The surface this nanobody covers combines acidic helices, strands bearing aromatic and polar side chains, and loops that display tryptophan and tyrosine. It belongs to the target, ribosomal protein S18-alanine N-acetyltransferase from Christensenella.

Target sequence: MRALSDVVIRRAERGDLEDIHYCENSSFDLPWSYAMLYDDIIENDNTVYLVVEKDGTIIGYGGMWIILDEAHITNVCILPAYRGRGYAYALMKELNRAAKEHGADAMSLEVRVSNKAALRLYKKCGFSIHGIRKRYYSNNGEDAYVMWTERGPGLEAL

Starting binder: EVQLVESGGGLVQPGGSLRLSCAASGFTFKRFFMSWVRQAPGKGLEWIGRIFISGVTEYNPSLESLVTISRDNSKNTLYLQMNSLRAEDTATYYCAREAHFSRYPSIEDLDYWGQGTTVTVSS

Backbone model:
């Protein structure tokens, strides 16, 4: 699935925060607050955040914290109505490109062990399971898989 | 070298208040999320809360009404304000740095810890 011709993936800006917060609340059982998003997107210079814009509308966002040669994904989400069309994969490719530009050669993330759709996406992106964070999600006590790409060019096919 | 030094612990009466401080050195304090953790005698570690770069906080729901975390990035200092203390709040209190970003708090992500300061709540 290809979606690049009908979306723009670009750096998040202050004006995007209400739409980002909406994406957050539409996607997660434990959403960050607006204040947490503001802190990490606007005030934290260790991060890169991107938005997915379709026809002037923000339909998703993703971000990562850059530490030395590693990028740690904070979040990746697409609004429910836009899922299954390749937009999350396109966003992951742009996050990987940005990580390389900042000197990272590996990416990591956490994902609910029950989230089969996300697991399939991340495996397609070259992530594999490296560990488990026990009871990571406080709302139901669910574990998270910790996933990593291989060291080197990151998501090589991307 | 990274150092975290807690202070302000001691004996306090039930219902009292106490403010703990954590002096940070050896790293760029303002670029790190920080946490407070406590350990009551004979018990496991209990996460108290975390604080984001500019002062946004997230708390353990069971402690949220008792504590306030703050930071002064100009002084490289982390604070824990505790109010309405009870005997069950007797513990060693640690400040800790979050080295690996994690969307949700996890004690496994705390890479440098202070030595702790002991709070005893007793009449």

All three binding loops, CDR1 to CDR3, touch the target. Residues are numbered sequentially along each chain, not by an antibody scheme. Each candidate edits the incumbent, the best binder so far, and is compared with it. Structures and binding effects alike are computed, and none has been tested by experiment.

## Candidate 1

Would Arg103Leu hurt how the binder sticks to the target? Yes, it is predicted to hurt badly. In CDR3, Arg103 forms a salt bridge with target Glu24, lies against Trp32, and makes backbone hydrogen bonds to Trp32 and Tyr136. Leucine cannot pair with the acid, which may be why no reliable complex emerges.

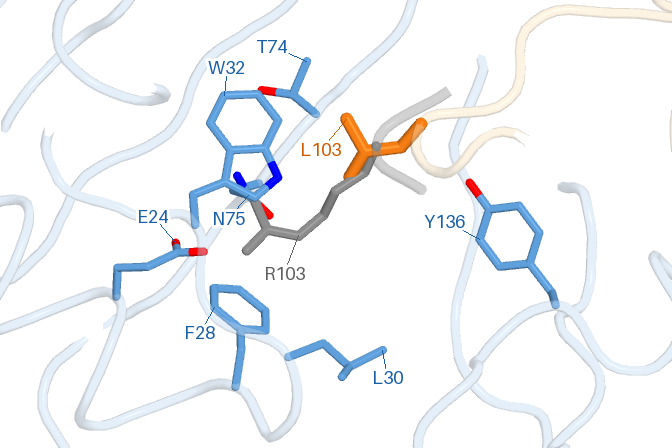
Arg103Leu is shown near target Glu24, Trp32 and Tyr136, with the old side chain gray, the new one orange and target residues blue. These views use one predicted model apiece and draw its polar contacts as dashes; only those that persist from model to model count as bonds in the text.

## Candidate 2

Does combining Phe52Ile, Thr57Ile and Ala99Leu improve binding? No, a large regression is predicted. Binder Phe52 rests on target Trp32, Met36 and Asp39, while the other two positions only graze the target. Losing the ring is a plausible cause, but the variant cannot be placed with confidence and the edits are not separated.

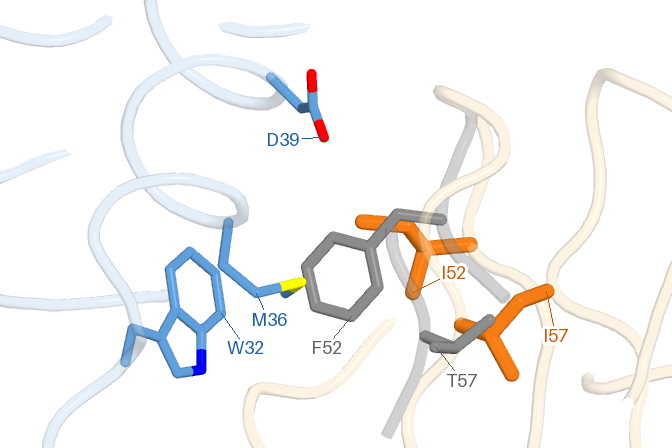
Phe52Ile and Thr57Ile appear beside target Trp32, Met36 and Asp39.

## Candidate 3

Is the variant with Ile53His, Ala99Phe and Ser102Met stronger or weaker than the incumbent? Much weaker, by prediction. Binder Ile53 touches target Asn44, and binder Ser102 hydrogen-bonds to target Tyr136. Bulkier side chains may crowd the interface, though without a dependable structure the cause stays open.

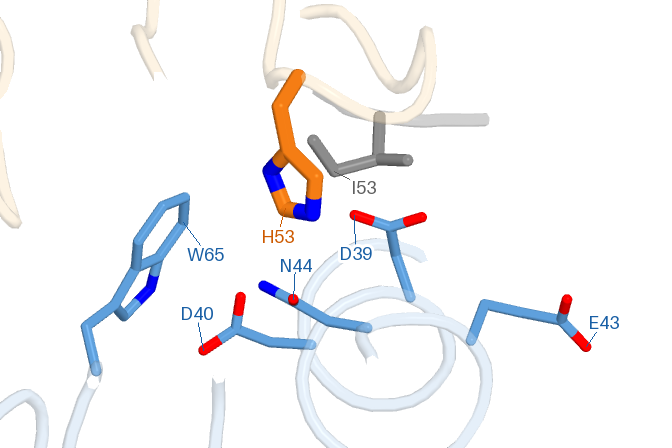
Ile53His is drawn with target Asp39, Asn44 and Trp65.

## Candidate 4

Does Arg31Phe disrupt association with the target? Yes, modeled association weakens. In CDR1, Arg31 makes a salt bridge with target Asp45 and hydrogen bonds with Asn46, whereas phenylalanine merely brushes Asn46. Binder Ser102 also loses its bond to target Tyr136. The patch facing CDR1 seems to prefer a polar partner.

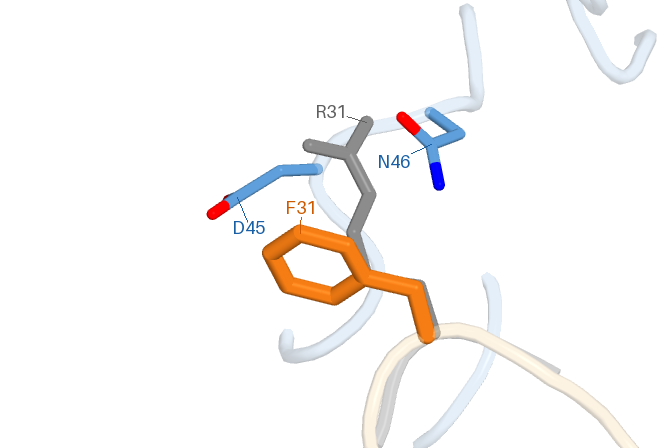
Arg31Phe appears beside target Asp45 and Asn46.

## Candidate 5

Does Ser54Gly compromise recognition of the target? No, predicted recognition improves greatly. This CDR2 position gives up a side-chain hydrogen bond to target Asp39 and contact with Glu43, but keeps its backbone bond to Asp39. Binder Gly55 and Val56 now add backbone bonds to the same acid, and binder Phe101 reaches target His72. Glycine's flexibility probably lets the loop curl around the carboxylate. The edit is carried forward.

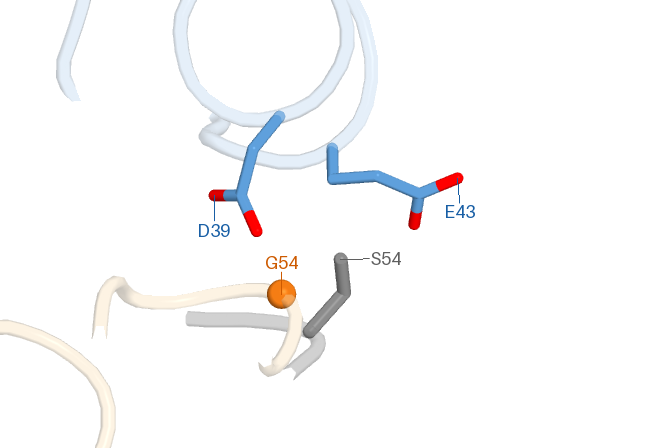
Ser54Gly is shown with target Asp39 and Glu43.

## Candidate 6

Would Phe52Tyr, Phe101Asn and Arg103His together hurt binding? Yes, they are predicted to hurt severely. Binder Phe101 nestles among target Trp32, Trp65, His72 and Thr74, and asparagine retains only Trp65 of these. Binder His103 hydrogen-bonds to target Glu24 in place of the salt bridge. All three new side chains form hydrogen bonds, which apparently cannot repay the lost packing and charge.

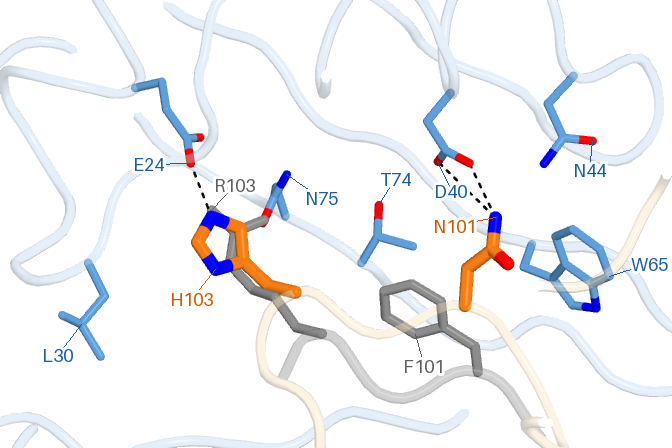
Arg103His and Phe101Asn appear with target Glu24, Asp40, Trp65 and Asn75.

## Candidate 7

Does the Val56Trp, His100Tyr and Arg103Val variant represent an improvement? No, computed binding falls steeply. In the incumbent, Val56 fits against target Ala35, Met36 and Asp39, and His100 hydrogen-bonds to target Arg133. The variant yields no trustworthy arrangement. Losing binder Arg103 could be enough, given the leucine result, though both larger rings may contribute.

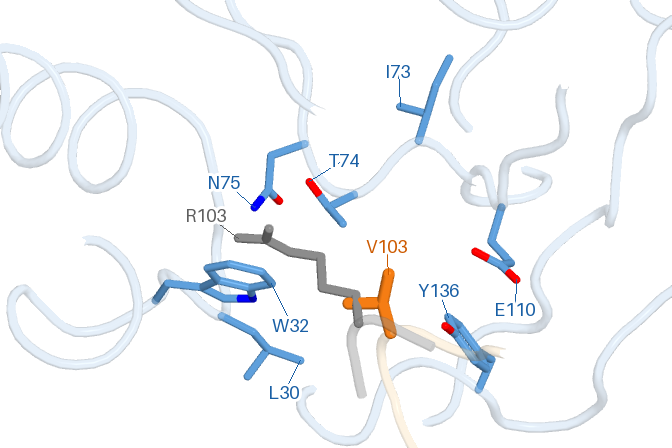
Arg103Val is drawn among target Trp32, Thr74, Asn75 and Tyr136.

## Candidate 8

Is the binder stronger or weaker with Phe33Val, Gly54Ala and Arg103Lys? It is predicted to be far weaker. Lysine keeps the salt bridge to target Glu24, valine still touches target Trp65, and alanine retains the backbone bond to target Asp39. Packing is lost between binder Phe52 and target Met36, and between binder Phe101 and target His72, but these modest shifts do not explain so large a drop.

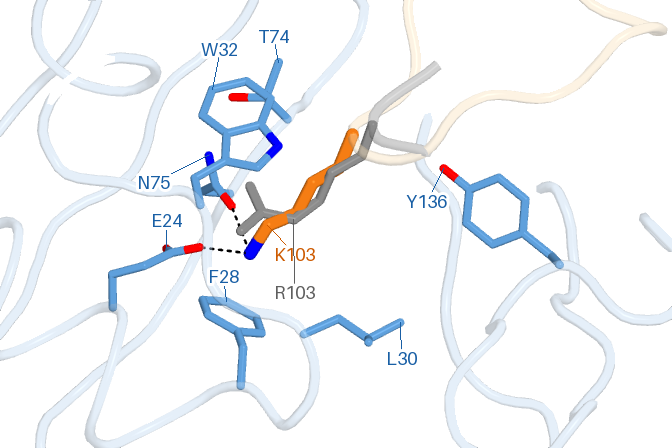
Arg103Lys is shown near target Glu24, Trp32 and Asn75.

## Candidate 9

Do Arg31Asn, Gly54His and Phe101Ser disrupt association? Yes, heavy disruption is expected. Binder Ser101 holds target Trp65 but abandons Trp32, His72 and Thr74. Binder Gly55 and Val56 also lose their backbone bonds to target Asp39, consistent with that loop shape depending on glycine. Either loss could matter.

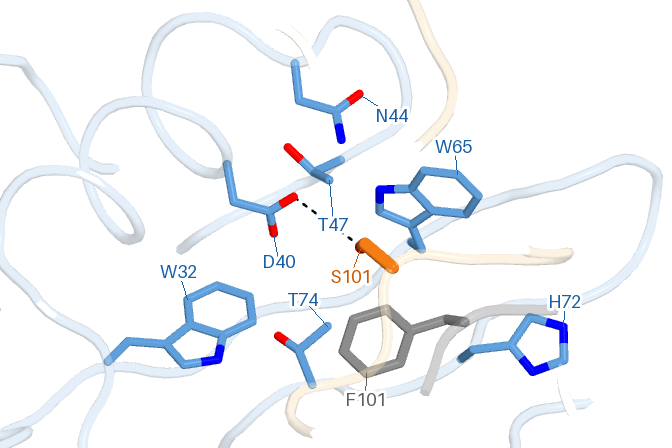
Phe101Ser appears among target Trp32, Trp65, His72 and Thr74.

## Candidate 10

Do Ser102Asp, Arg103Ile and Asp109Glu compromise recognition? Yes, predicted recognition suffers greatly. The original side chains bond to target Tyr136, Glu24 and Arg133, respectively. No convincing complex forms in the model, perhaps because CDR3 loses a positive charge and gains a negative one near target acids.

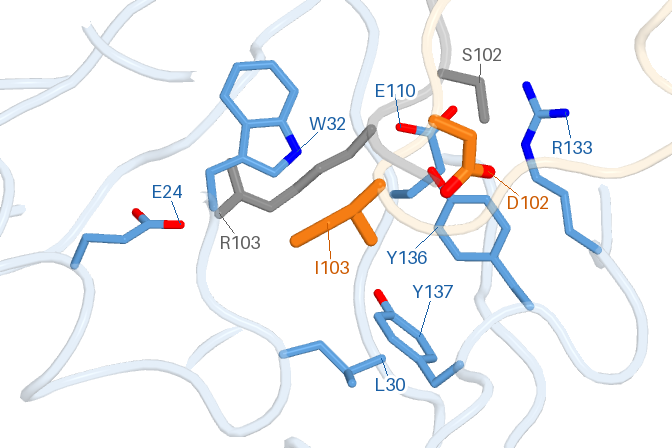
Arg103Ile and Ser102Asp are laid onto the incumbent's pose near target Glu24, Glu110 and Tyr136.

## Candidate 11

Would Asp109Ser hurt how the binder sticks? No, the prediction shows no real effect. The salt bridge to target Arg133 dwindles to a glancing touch, suggesting that this pair is dispensable. Charge pairs often add little when water can satisfy both partners. The incumbent stays, keeping Asp109.

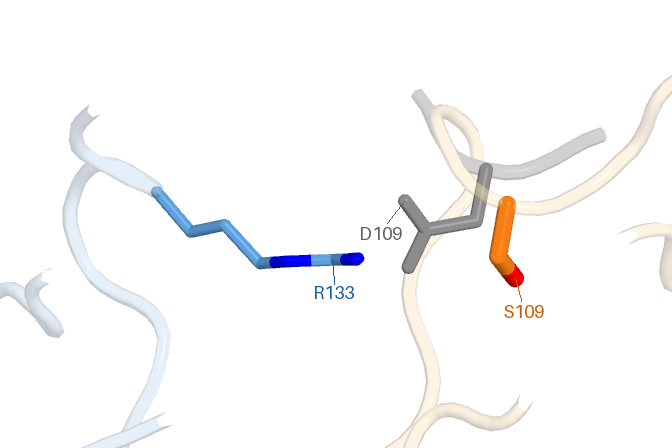
Asp109Ser is drawn beside target Arg133.

## Candidate 12

Does Arg103Phe improve binding? No, it is a major regression in the model. The ring packs against target Trp32, Thr74 and Asn75, and the backbone bonds to Trp32 and Tyr136 survive. Missing are the salt bridge to target Glu24 and a hydrogen bond to the Thr74 backbone. This single edit suggests that filling the site cannot replace arginine's charge and hydrogen bonding.

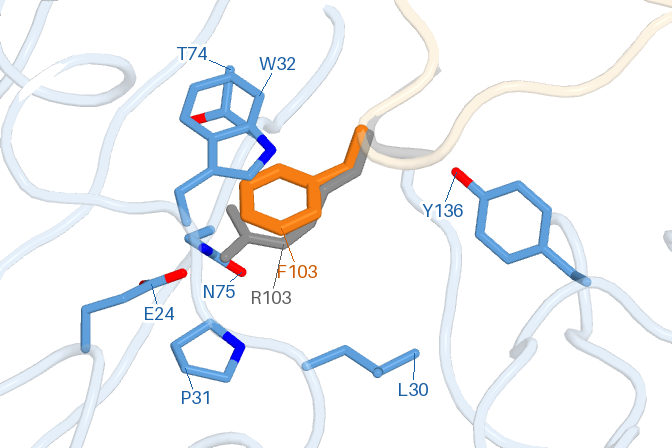
Arg103Phe is shown with target Glu24, Trp32, Thr74 and Asn75.

## Candidate 13

Is the Phe52Leu, His100Gln and Tyr104Val variant stronger or weaker than the incumbent? Far weaker, as computed. Leucine no longer reaches target Trp32, and glutamine drops the hydrogen bond to target Arg133. Binder Tyr104 spans target Leu30, Tyr136 and Tyr137 and bonds to the Leu30 backbone, while valine touches only Tyr136. Reduced aromatic packing probably contributes.

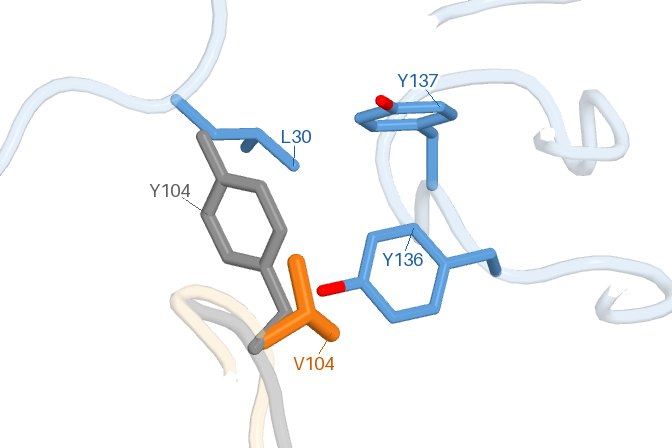
Tyr104Val appears with target Leu30, Tyr136 and Tyr137.

## Candidate 14

Do Arg31Lys, Ile53Val and His100Arg disrupt association? No, they are predicted to promote it. Lysine stays against target Asn46, and valine keeps target Asn44 while releasing Trp65. Binder Arg100 leans on target His72, but sits near the like-charged Arg133 instead of bonding to it. The contacts do not explain the gain, and no single edit can claim it. All three are carried forward.

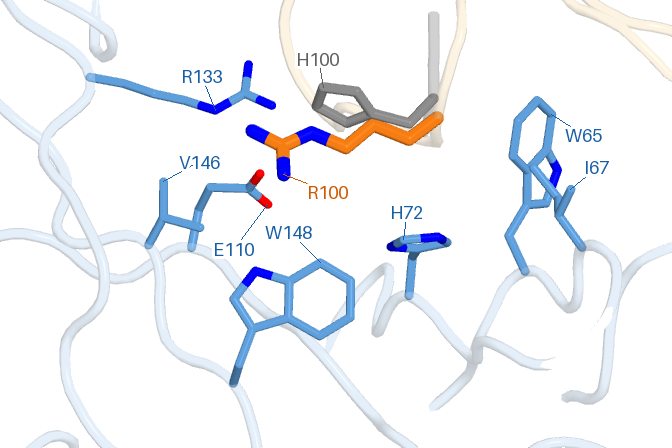
His100Arg is drawn near target His72, Glu110 and Arg133.

## Candidate 15

Do Phe33Tyr, Ala99Ser and Tyr104Glu compromise recognition? Yes, modeled recognition declines. Binder Tyr33 gains a hydrogen bond to target Asp40, and Ser99 remains marginal. Binder Glu104 keeps target Tyr136 and Tyr137 and bonds to Ser138, but leaves Leu30. Binder Arg103 also loses its backbone bond to target Trp32. These losses may outweigh the new polar contacts.

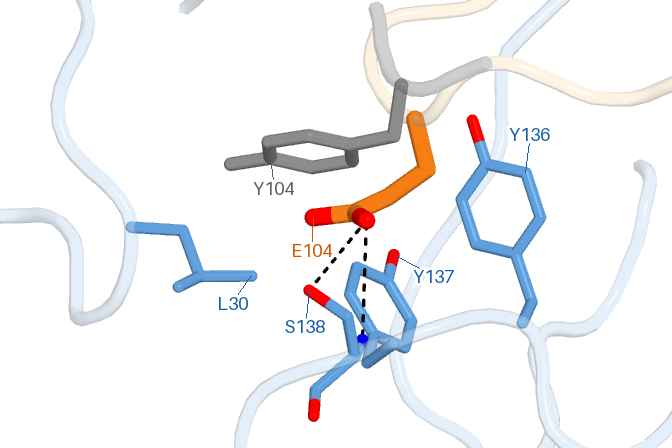
Tyr104Glu is shown beside target Leu30, Tyr136, Tyr137 and Ser138.

## Candidate 16

Would Phe52Leu, Val56Asp and Thr57Ile hurt binding? Yes, a large loss is predicted. Leucine again falls short of target Trp32, and isoleucine makes no lasting contact. Binder Asp56 loses target Met36 and puts a negative charge beside target Asp39. Poorer packing and repulsion are both plausible causes.

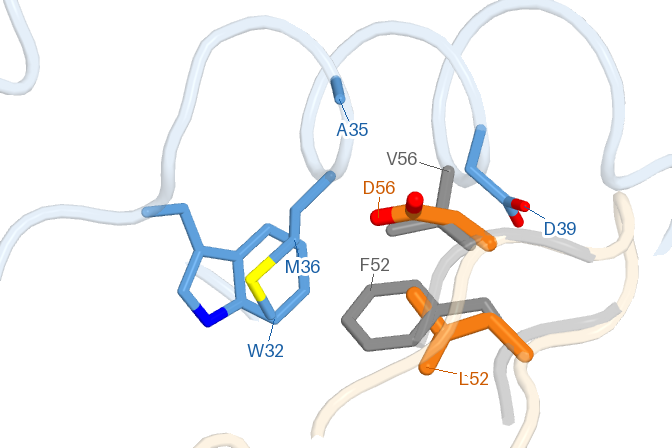
Val56Asp and Phe52Leu appear with target Trp32, Ala35, Met36 and Asp39.

## What this target wants

The best design carries Arg31Lys, Ile53Val, Ser54Gly and His100Arg. It has a confidently modeled interface and is predicted to bind far better than the start.

Final binder: EVQLVESGGGLVQPGGSLRLSCAASGFTFKKFFMSWVRQAPGKGLEWIGRIFVGGVTEYNPSLESLVTISRDNSKNTLYLQMNSLRAEDTATYYCAREARFSRYPSIEDLDYWGQGTTVTVSS

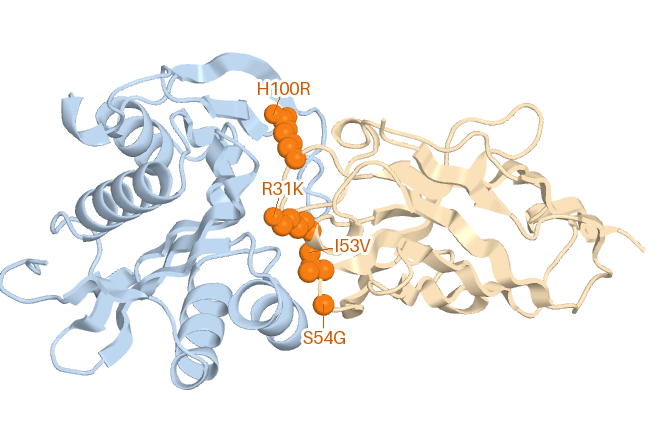
The whole final complex shows the target in pale blue and the binder in pale orange, with side chains that differ from the start as orange spheres.

The predictions favor arginine at binder position 103, paired with target Glu24, and glycine at 54, where the CDR2 backbone gathers around target Asp39. They prefer arginine or lysine to phenylalanine at binder position 31, beside target Asn46. On the less certain evidence of combined edits, they also favor aromatic binder residues: Phe52 against target Trp32 and Met36, Phe101 against target Trp32 and Trp65, and Tyr104 across target Leu30, Tyr136 and Tyr137. Binder position 109 tolerates serine, while Val53 and Arg100 are supported only as a set with Lys31.

The predictions most clearly disfavor hydrophobic replacements for binder Arg103. More tentatively, they argue against shrinking the three aromatic side chains, restoring a side chain at binder position 54, or placing an acid next to target Asp39.